Substitutions in a minibinder against arsenate reductase

The target is arsenate reductase from Pseudomonadota, possibly a single domain of it.

Target sequence: MLPTLNGIKTCDTCRKAAKALEAAGRAHRVRDLRDDALKAEEAGAWLDQIGADRLVNRRSTTWRNLGEADRAVVEAAIAGTGDRAALAALLAREPTLIKRPVFTDEDGRVVALGFDPPAKAALGI

Starting sequence of the 87-residue minibinder: GPSYYERYYDDFFDFIRRMRRARRRGRRGVSREEERIYRRLMRLMGGYDEDEDDYDFQAIVELMSRRGQRRFLRELRRLARLMRRLQ

Computed backbone of the complex, before any changes:
């Protein structure tokens, strides 16, 4: 399985993950979500697999500076009362809200989130 | 992203991680110079609480005024010089 590291090239965890995969000789692709934008449909698929609570990074700089309307979209989705399509569009537009890296397989399914020991195990490293 | 910051990413991230670890453990194994640099960085970043998940360097810089960005770059250069002296 050839994983894609979906991330932000200026983010600490994404840089650590890429270096660790290289050091382990683990074949992978790298996608920068600022350069190679996430489509709303793709964000929606990630939301379906992971859920808003896990997928949205509410400890991020982007979250702290998010406008009230967009913050409400996230909070409603986490509470189960929100508009999934609105959150998917927001994540496509503001990829730095996404918990990262997101590792996907060749079919685009999420196989790991972040780079903690469970994520490393899922990647065979 | 801005390529002229890229040379400082590793020093910045290594430093922040070490300082976070020291604070979490209550350790005092950092120099006065390191403490001073850390305080200045935290002030420039708006007192940003550390997020275990990720620091996004570009997001941090983009929220700063131009004056703040110049000060931030000066602190990154100080950090880089410090890291070279320690090596």
């Amino acid at each position: 399985m050839l994983p894609t590291l979906n991330g932000i090239k200026t983010c600490d965890t994404c840089r650590k993950a890429a270096k660790a995969l290289e050091a382990a000789g683990r074949a992978h692709r790298v996608r920068d979500l600022r350069d190679d934008a996430l489509k709303a449909e793709e964000a929606g698929a990630w939301l379906d697999q992971i859920g808003a609570d896990r997928l949205v990074n509410r400890r991020s700089t982007t979250w702290r500076n998010l406008g009230e309307a967009d913050r409400a979209v996230v909070e409603a989705a986490i509470a189960g009362t929100g508009d999934r399509a609105a959150l998917a569009a927001l994540l496509a537009r503001e990829p730095t809200l996404i918990k990262r890296p997101v590792f996907t397989d060749e079919d685009g399914r999420v196989v790991a989130l972040g780079f903690d020991p469970p994520a490393k195990a899922a990647l065979g490293i | 992203g801005p390529s002229y910051y890229e040379r400082y990413y590793d020093d910045f991230f290594d430093f922040i991680r070490r300082m976070r670890r020291a604070r979490r453990r209550g350790r005092r194994g950092v120099s006065r110079e390191e403490e001073r640099i850390y305080r200045r960085l935290m002030r420039l970043m708006g007192g940003y609480d550390e997020d275990e998940d990720d620091y996004d360097f570009q997001a941090i810089v983009e929220l700063m005024s131009r004056r703040g960005q110049r000060r931030f770059l000066r602190e990154l250069r100080r950090l880089a010089r410090l890291m070279r002296r320690l090596q």

Nothing here is measured in a laboratory: all structures and outcomes are computed predictions.

In round one, the Tyr55Asn and Gln58Tyr variant is predicted to bind far less tightly than the starting design, which remains the incumbent, or best design so far. Beforehand, the binder's loop residue Tyr55 makes a backbone-to-backbone hydrogen bond with target Asp12, while Gln58, in helix 3, lies against target Thr10 and hydrogen bonds to target Arg34. The variant cannot be placed reliably on the target, so its contacts are unknown and neither substitution can be blamed alone.

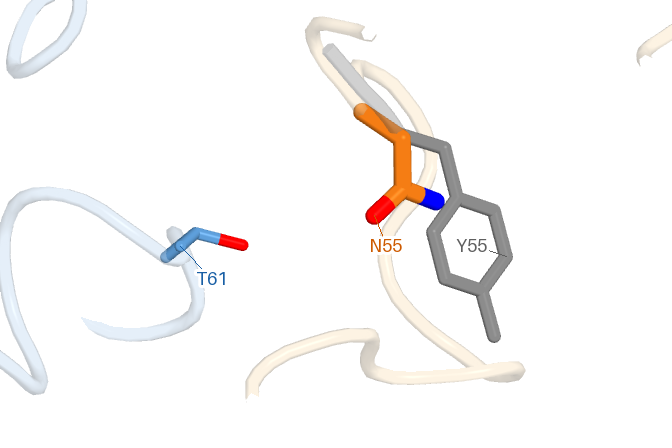
Tyr55Asn is shown with the old side chain in gray, the new one in orange and target Thr61 in blue. Only one of the repeated predictions is pictured each time, with dashes for its possible hydrogen bonds; the text goes by what most predictions agree on, which may be fewer bonds.

Under Asp56Ile and Leu63Lys, in round two, predicted binding is far worse, and both are discarded. The binder's loop residue Asp56 hydrogen bonds to target Thr10 and forms a salt bridge with target Arg34; Leu63, in helix 3, rests against target Asn65. Isoleucine can make neither polar interaction, a plausible cause of the loss, but the variant yields no trustworthy complex and the lysine may contribute.

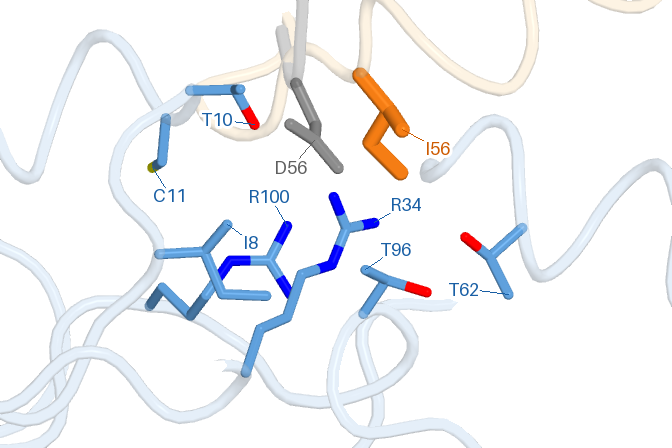
Asp56Ile is shown among target residues including Thr10, Arg34 and Thr96.

Round three sets Glu6Met and Phe13Tyr against the incumbent, and the computed result is far worse. Both sit in helix 1, where Glu6 has no consistent partner and Phe13 lies against the target's Cys11, Asp12 and Arg15. An added hydroxyl may be hard to accommodate there, although with two changes and no dependable binding mode this is conjecture. Neither is kept.

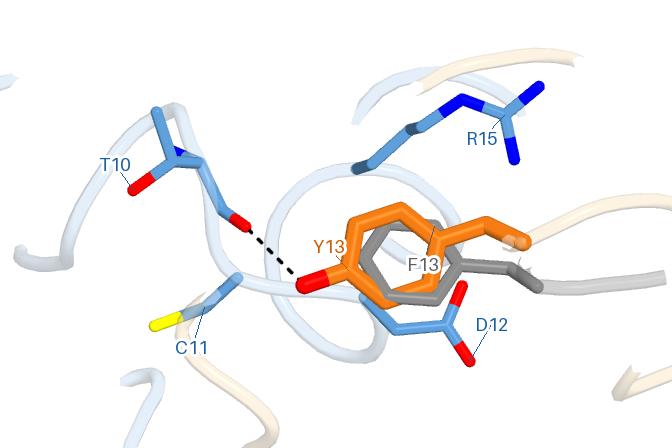
Phe13Tyr is shown with target Thr10, Cys11, Asp12 and Arg15.

The Tyr48Phe and Phe57Leu variant of round four is predicted to bind about as tightly as the incumbent, which stays. Loop position 48 gives up a glancing contact with target Arg64. In helix 3, Leu57 retains the backbone hydrogen bond to target Thr10 but loses the packing that phenylalanine provided, while binder Ile60 gains contact with target Thr61. The ring at 57 seems dispensable in this setting.

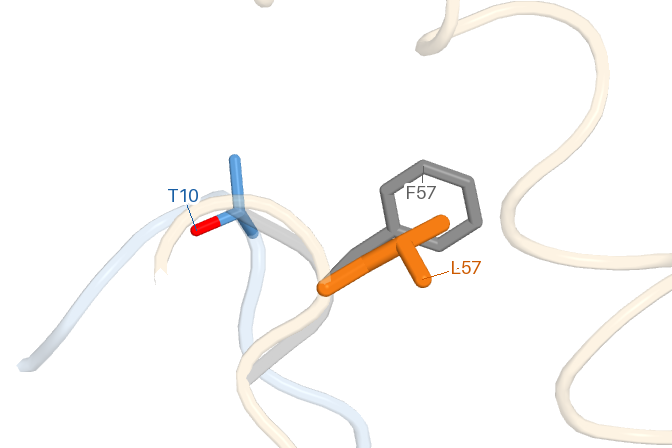
Phe57Leu is shown beside target Thr10.

Under Tyr55Glu and Leu63Tyr, in round five, modelled binding is essentially unaffected, and the pair is set aside. Glu55 keeps the backbone bond to target Asp12 and adds hydrogen bonds to target Thr61, and Tyr63 covers the target's Thr61 as well as Asn65. Losses elsewhere may offset these gains: binder Phe13 leaves the target's Cys11 and Arg15, and binder Asp53 loses its salt bridge to target Lys99.

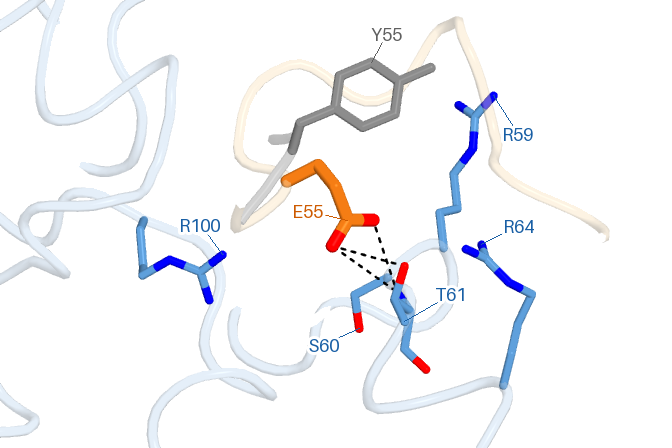
Tyr55Glu is shown with target Arg59, Ser60, Thr61, Arg64 and Arg100.

Round six compares Tyr55Leu and Leu63Arg with the incumbent; the prediction is better, and this variant takes its place. Leu55 makes the same backbone bond to target Asp12, and Arg63 only grazes the target's Thr61 and Asn65. The visible gain lies nearby, where binder Asp53 settles against target Asn57 and hydrogen bonds to it through its own backbone. The loop may be seated more favorably, but the credit cannot be divided between the substitutions.

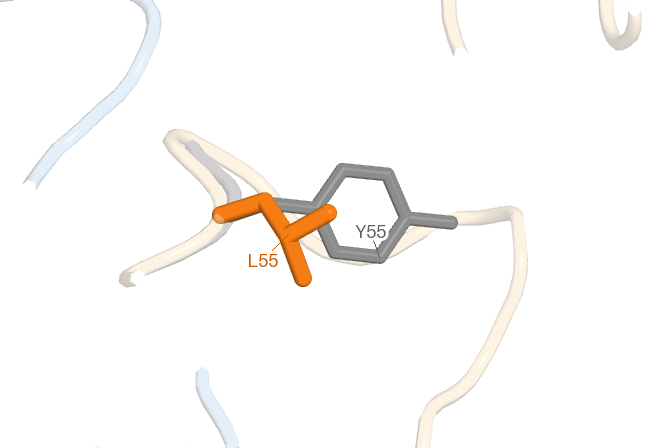
Tyr55Leu is shown with no target residue near enough to draw.

In round seven, the Leu55Val variant is expected to bind about as tightly as the incumbent, so leucine stays. The backbone bond to target Asp12 survives, though binder Asp53 no longer rests against target Asn57. Since position 55 engages the target through its main chain, a smaller aliphatic side chain apparently serves as well.

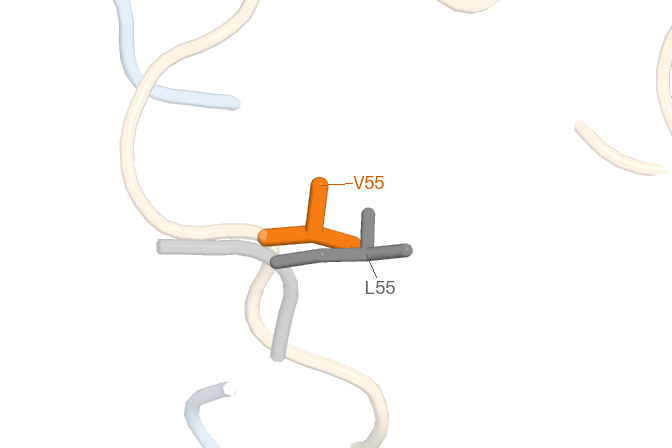
Leu55Val is shown with no target residue within drawing distance.

Under Asp10Trp and Asp51Glu, in round eight, predicted binding is worse, and both are dropped. Asp10, in helix 1, forms salt bridges with the target's Arg15 and Lys19; tryptophan lies against the same residues but cannot complement their charge. Loop position 51 keeps its backbone hydrogen bond to target Arg59. The lost ion pairs are the likelier cause, although the substitutions are not separated and binder Asp53 also lets go of target Asn57.

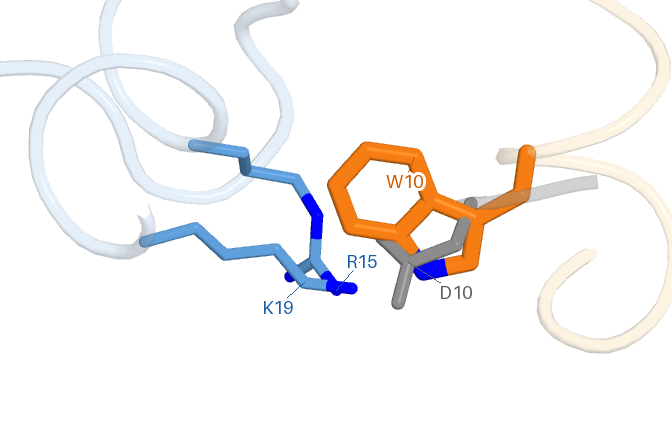
Asp10Trp is shown with target Arg15 and Lys19.

Round nine weighs Ala59Glu against the incumbent, and computed binding is better. Ala59, in helix 3, merely brushes target Arg34. Glutamate reaches the target's Thr61 and Thr62, hydrogen bonding to both the side chain and the backbone of Thr62. A carboxylate is well suited to accept bonds from a hydroxyl and an amide, which probably explains the gain, though loop contacts shift too. Glu59 is carried forward.

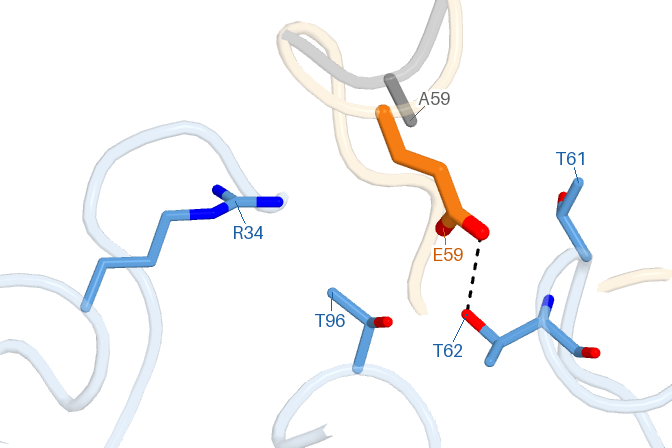
Ala59Glu is shown with target Arg34, Thr61, Thr62 and Thr96.

The Tyr48Phe and Gln58Glu variant of round ten has about the same predicted affinity as the incumbent and is not adopted. Position 48 still only skims target Arg64. Glu58 lies against the target's Thr10 and Arg34, as glutamine does, and adds a salt bridge to that arginine. The new ion pair brings no evident benefit, perhaps because stripping water from the charges offsets their attraction.

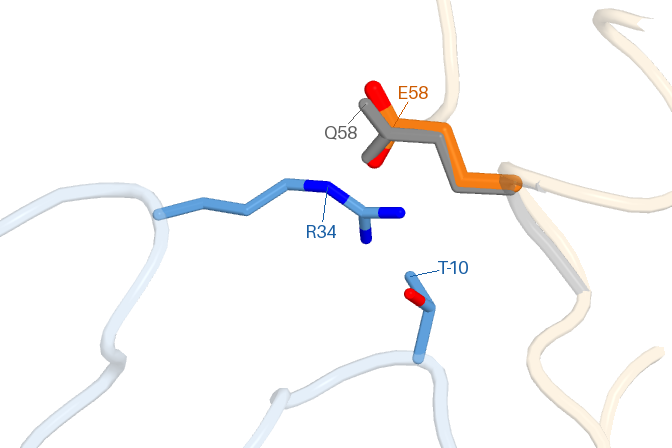
Gln58Glu is shown with target Thr10 and Arg34.

Under Leu55Ile and Glu59Ala, in round eleven, modelled binding is worse, and the incumbent stands. Ile55 preserves the backbone bond to target Asp12, whereas Ala59 surrenders the hydrogen bonds to target Thr62 and the contact with target Thr61. Because this undoes the gain of round nine, the alanine is the probable cause, though an effect of isoleucine is not excluded.

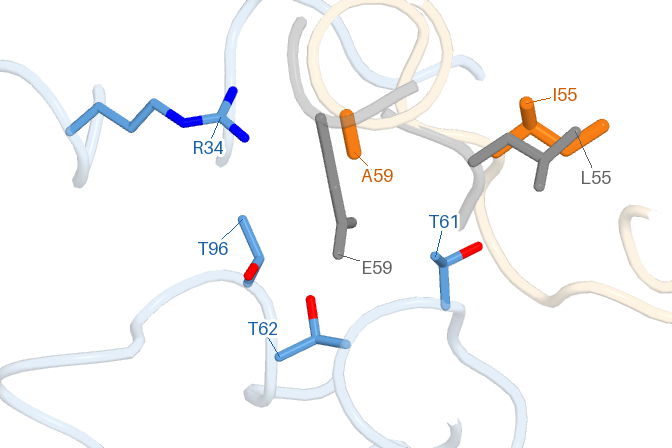
Leu55Ile and Glu59Ala are shown with target Arg34, Thr61, Thr62 and Thr96.

Round twelve sets Tyr9Ile and Tyr48Val against the incumbent; predicted binding is better, and both are retained. In helix 1, Tyr9 touches the target's Thr10 and Arg15, while isoleucine touches only Arg15. Val48 remains at the fringe of target Arg64. Meanwhile binder Glu6 gains a salt bridge to target Arg15, and binder Phe57 gains packing against target Thr10. The smaller residue at 9 may make room for these neighbors, but its effect is not isolated.

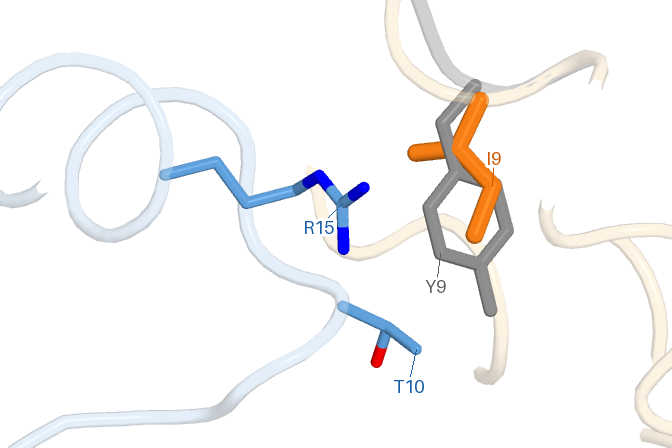
Tyr9Ile is shown with target Thr10 and Arg15.

In round thirteen, the Leu55Ser variant is predicted to bind less tightly than the incumbent and is rejected. The backbone bond to target Asp12 persists, yet binder Asp53 loses its hydrogen bond to target Asn57, binder Glu59 its bond to the backbone of target Thr62, and binder Glu52 its packing against target Arg64. Given that valine is tolerated, some aliphatic bulk at 55 may help shape the loop.

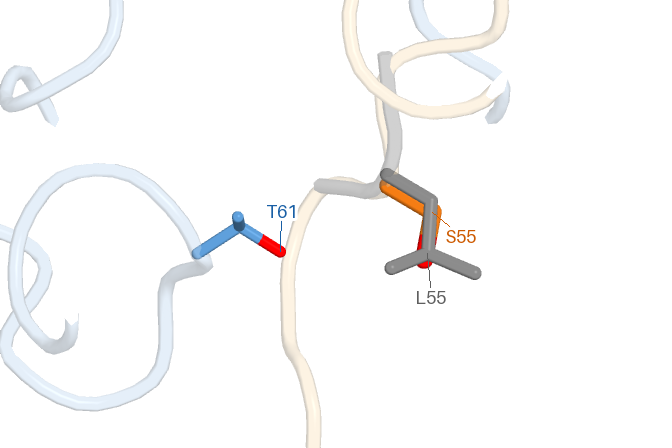
Leu55Ser is shown near target Thr61.

Under Val48Asp, in round fourteen, computed binding is much the same, and valine stays. The marginal contact with target Arg64 disappears, and the aspartate finds no lasting partner. An acid placed near an arginine does not necessarily pair with it, and this loop position appears to contribute little directly.

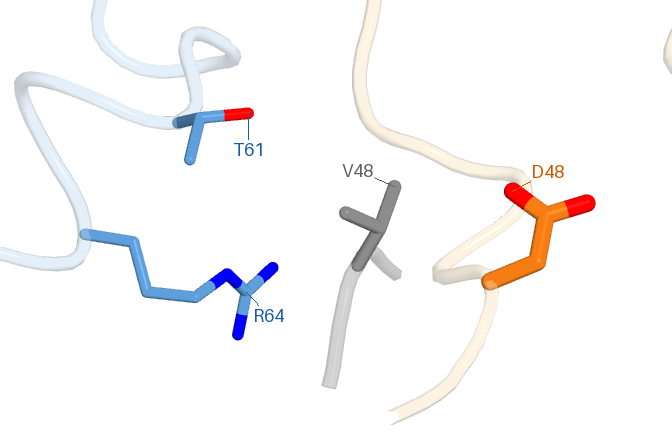
Val48Asp is shown with target Thr61 and Arg64.

Round fifteen compares Glu59Ala alone with the incumbent, and the prediction is worse. The hydrogen bonds to target Thr62 vanish again, leaving only a faint contact with target Arg34. The binder's loop also rearranges, with Asp54 losing polar links to the target's Asn57, Lys99 and Arg100. This single substitution isolates the value of Glu59, which is kept.

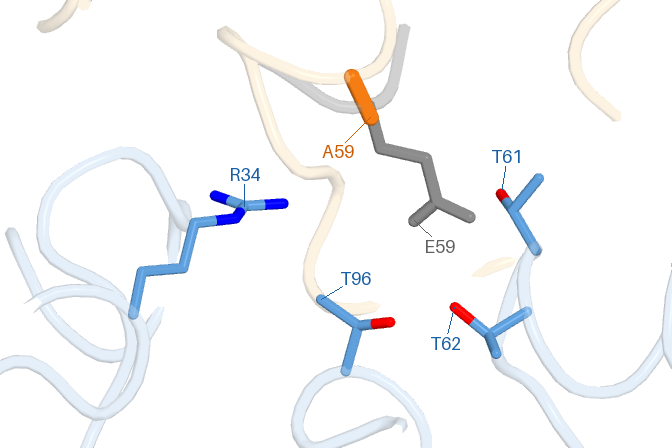
Glu59Ala is shown with target Arg34, Thr61, Thr62 and Thr96.

The Glu52Asp and Leu55Pro variant of round sixteen is expected to bind less tightly than the incumbent and is discarded. In the binder's loop, Glu52 lies along the target's Arg59, Thr61 and Arg64, forming a salt bridge with the last. The shorter aspartate still hydrogen bonds to target Thr61 but loses that bridge. Pro55 keeps the backbone bond to target Asp12 and also presses against it. Shorter reach, a stiffer loop or both could be responsible.

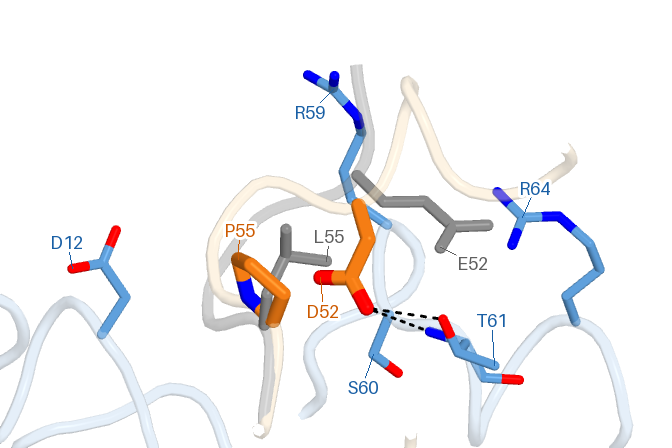
Glu52Asp and Leu55Pro are shown with target Asp12, Arg59, Ser60, Thr61 and Arg64.

Under Arg17Phe, in round seventeen, predicted binding is effectively unchanged, and arginine remains. Arg17, in helix 1, forms a salt bridge with target Asp12 but also sits against the positively charged target Lys16. Phenylalanine simply rests on that aspartate. An attraction and a repulsion are removed together, and they may roughly cancel.

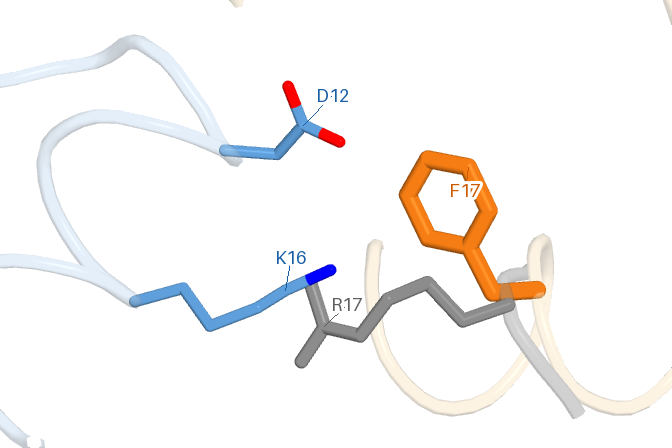
Arg17Phe is shown with target Asp12 and Lys16.

Round eighteen weighs Glu52Asp and Leu55Tyr against the incumbent; modelled binding is worse, and neither is kept. Asp52 now hydrogen bonds to target Asn57 and touches target Arg59, abandoning the target's Thr61 and Arg64. Tyr55 holds the backbone bond to target Asp12 and adds packing there, but binder Asp53 loses its backbone pairing with target Arg59. Both Asp52 variants suggest that glutamate's length matters, although each also alters position 55.

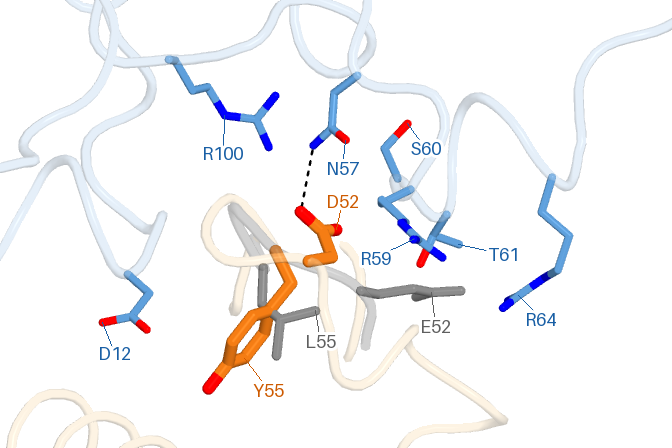
Glu52Asp and Leu55Tyr are shown with target residues including Asp12, Asn57, Arg59, Thr61 and Arg64.

In round nineteen, the Arg17Gly variant is predicted to bind about as tightly as the incumbent, which stays. Glycine loses the contacts with the target's Asp12 and Lys16, while the binder's loop picks up others, including a salt bridge from Asp53 to target Arg59. Together with the phenylalanine result, this suggests that Arg17 adds little on balance.

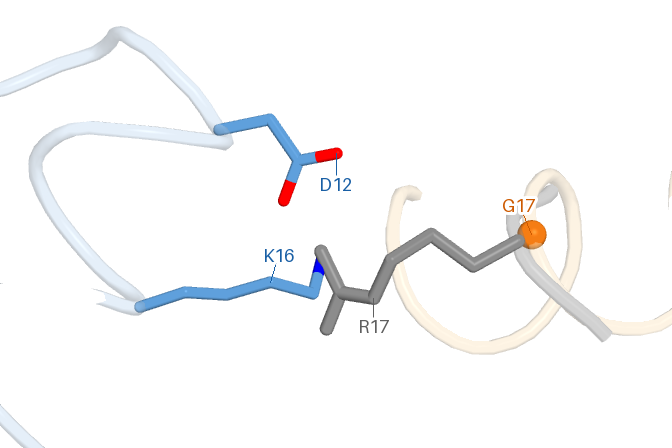
Arg17Gly is shown with target Asp12 and Lys16.

The best design overall is that of round twelve. It carries Tyr9Ile, Tyr48Val, Tyr55Leu, Ala59Glu and Leu63Arg, has a confidently modelled interface, and is predicted to bind far better than the starting design.

Final sequence: GPSYYERYIDDFFDFIRRMRRARRRGRRGVSREEERIYRRLMRLMGGVDEDEDDLDFQEIVERMSRRGQRRFLRELRRLARLMRRLQ

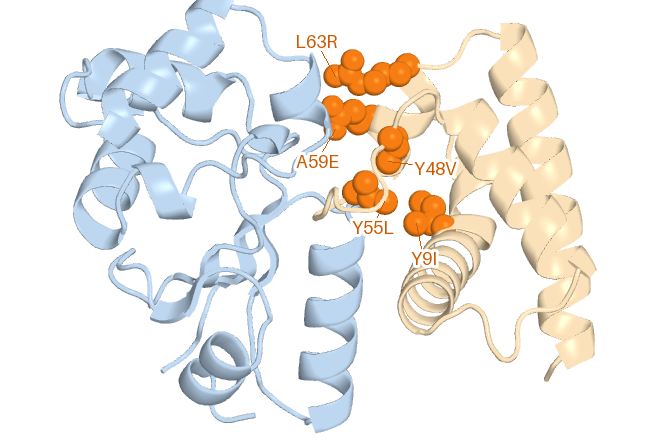
The whole final complex is shown with the target in pale blue, the binder in pale orange and the side chains that differ from the start as orange spheres.

The predictions favor a binder that presents acidic side chains to this target's arginines, lysines and threonines. In the binder's loop, Glu52 reaches target Thr61 and Arg64, Asp53 and Asp54 engage target Asn57 and Lys99, and Asp56 meets target Thr10 and Arg34. In helix 1, Glu6 and Asp10 pair with target Arg15, and Asp10 also with target Lys19. The best supported preference is for glutamate at binder position 59, hydrogen bonded to target Thr62; the other acids are supported only by contacts or paired substitutions.

Binder positions 55 and 57 hold the target's Asp12 and Thr10 backbone to backbone. The predictions favor leucine or valine over serine at 55 and accept phenylalanine or leucine at 57. Ile9 and Arg63 each arrive as half of a favorable pair, while positions 17 and 48 tolerate varied side chains. The models argue against alanine at 59 and, less certainly, against shortening Glu52, removing the charge of Asp10 or Asp56, or placing tyrosine at 13 or 58. An extra contact is not enough to improve predicted binding, so each substitution is best judged together with what happens to the rest of the acidic loop.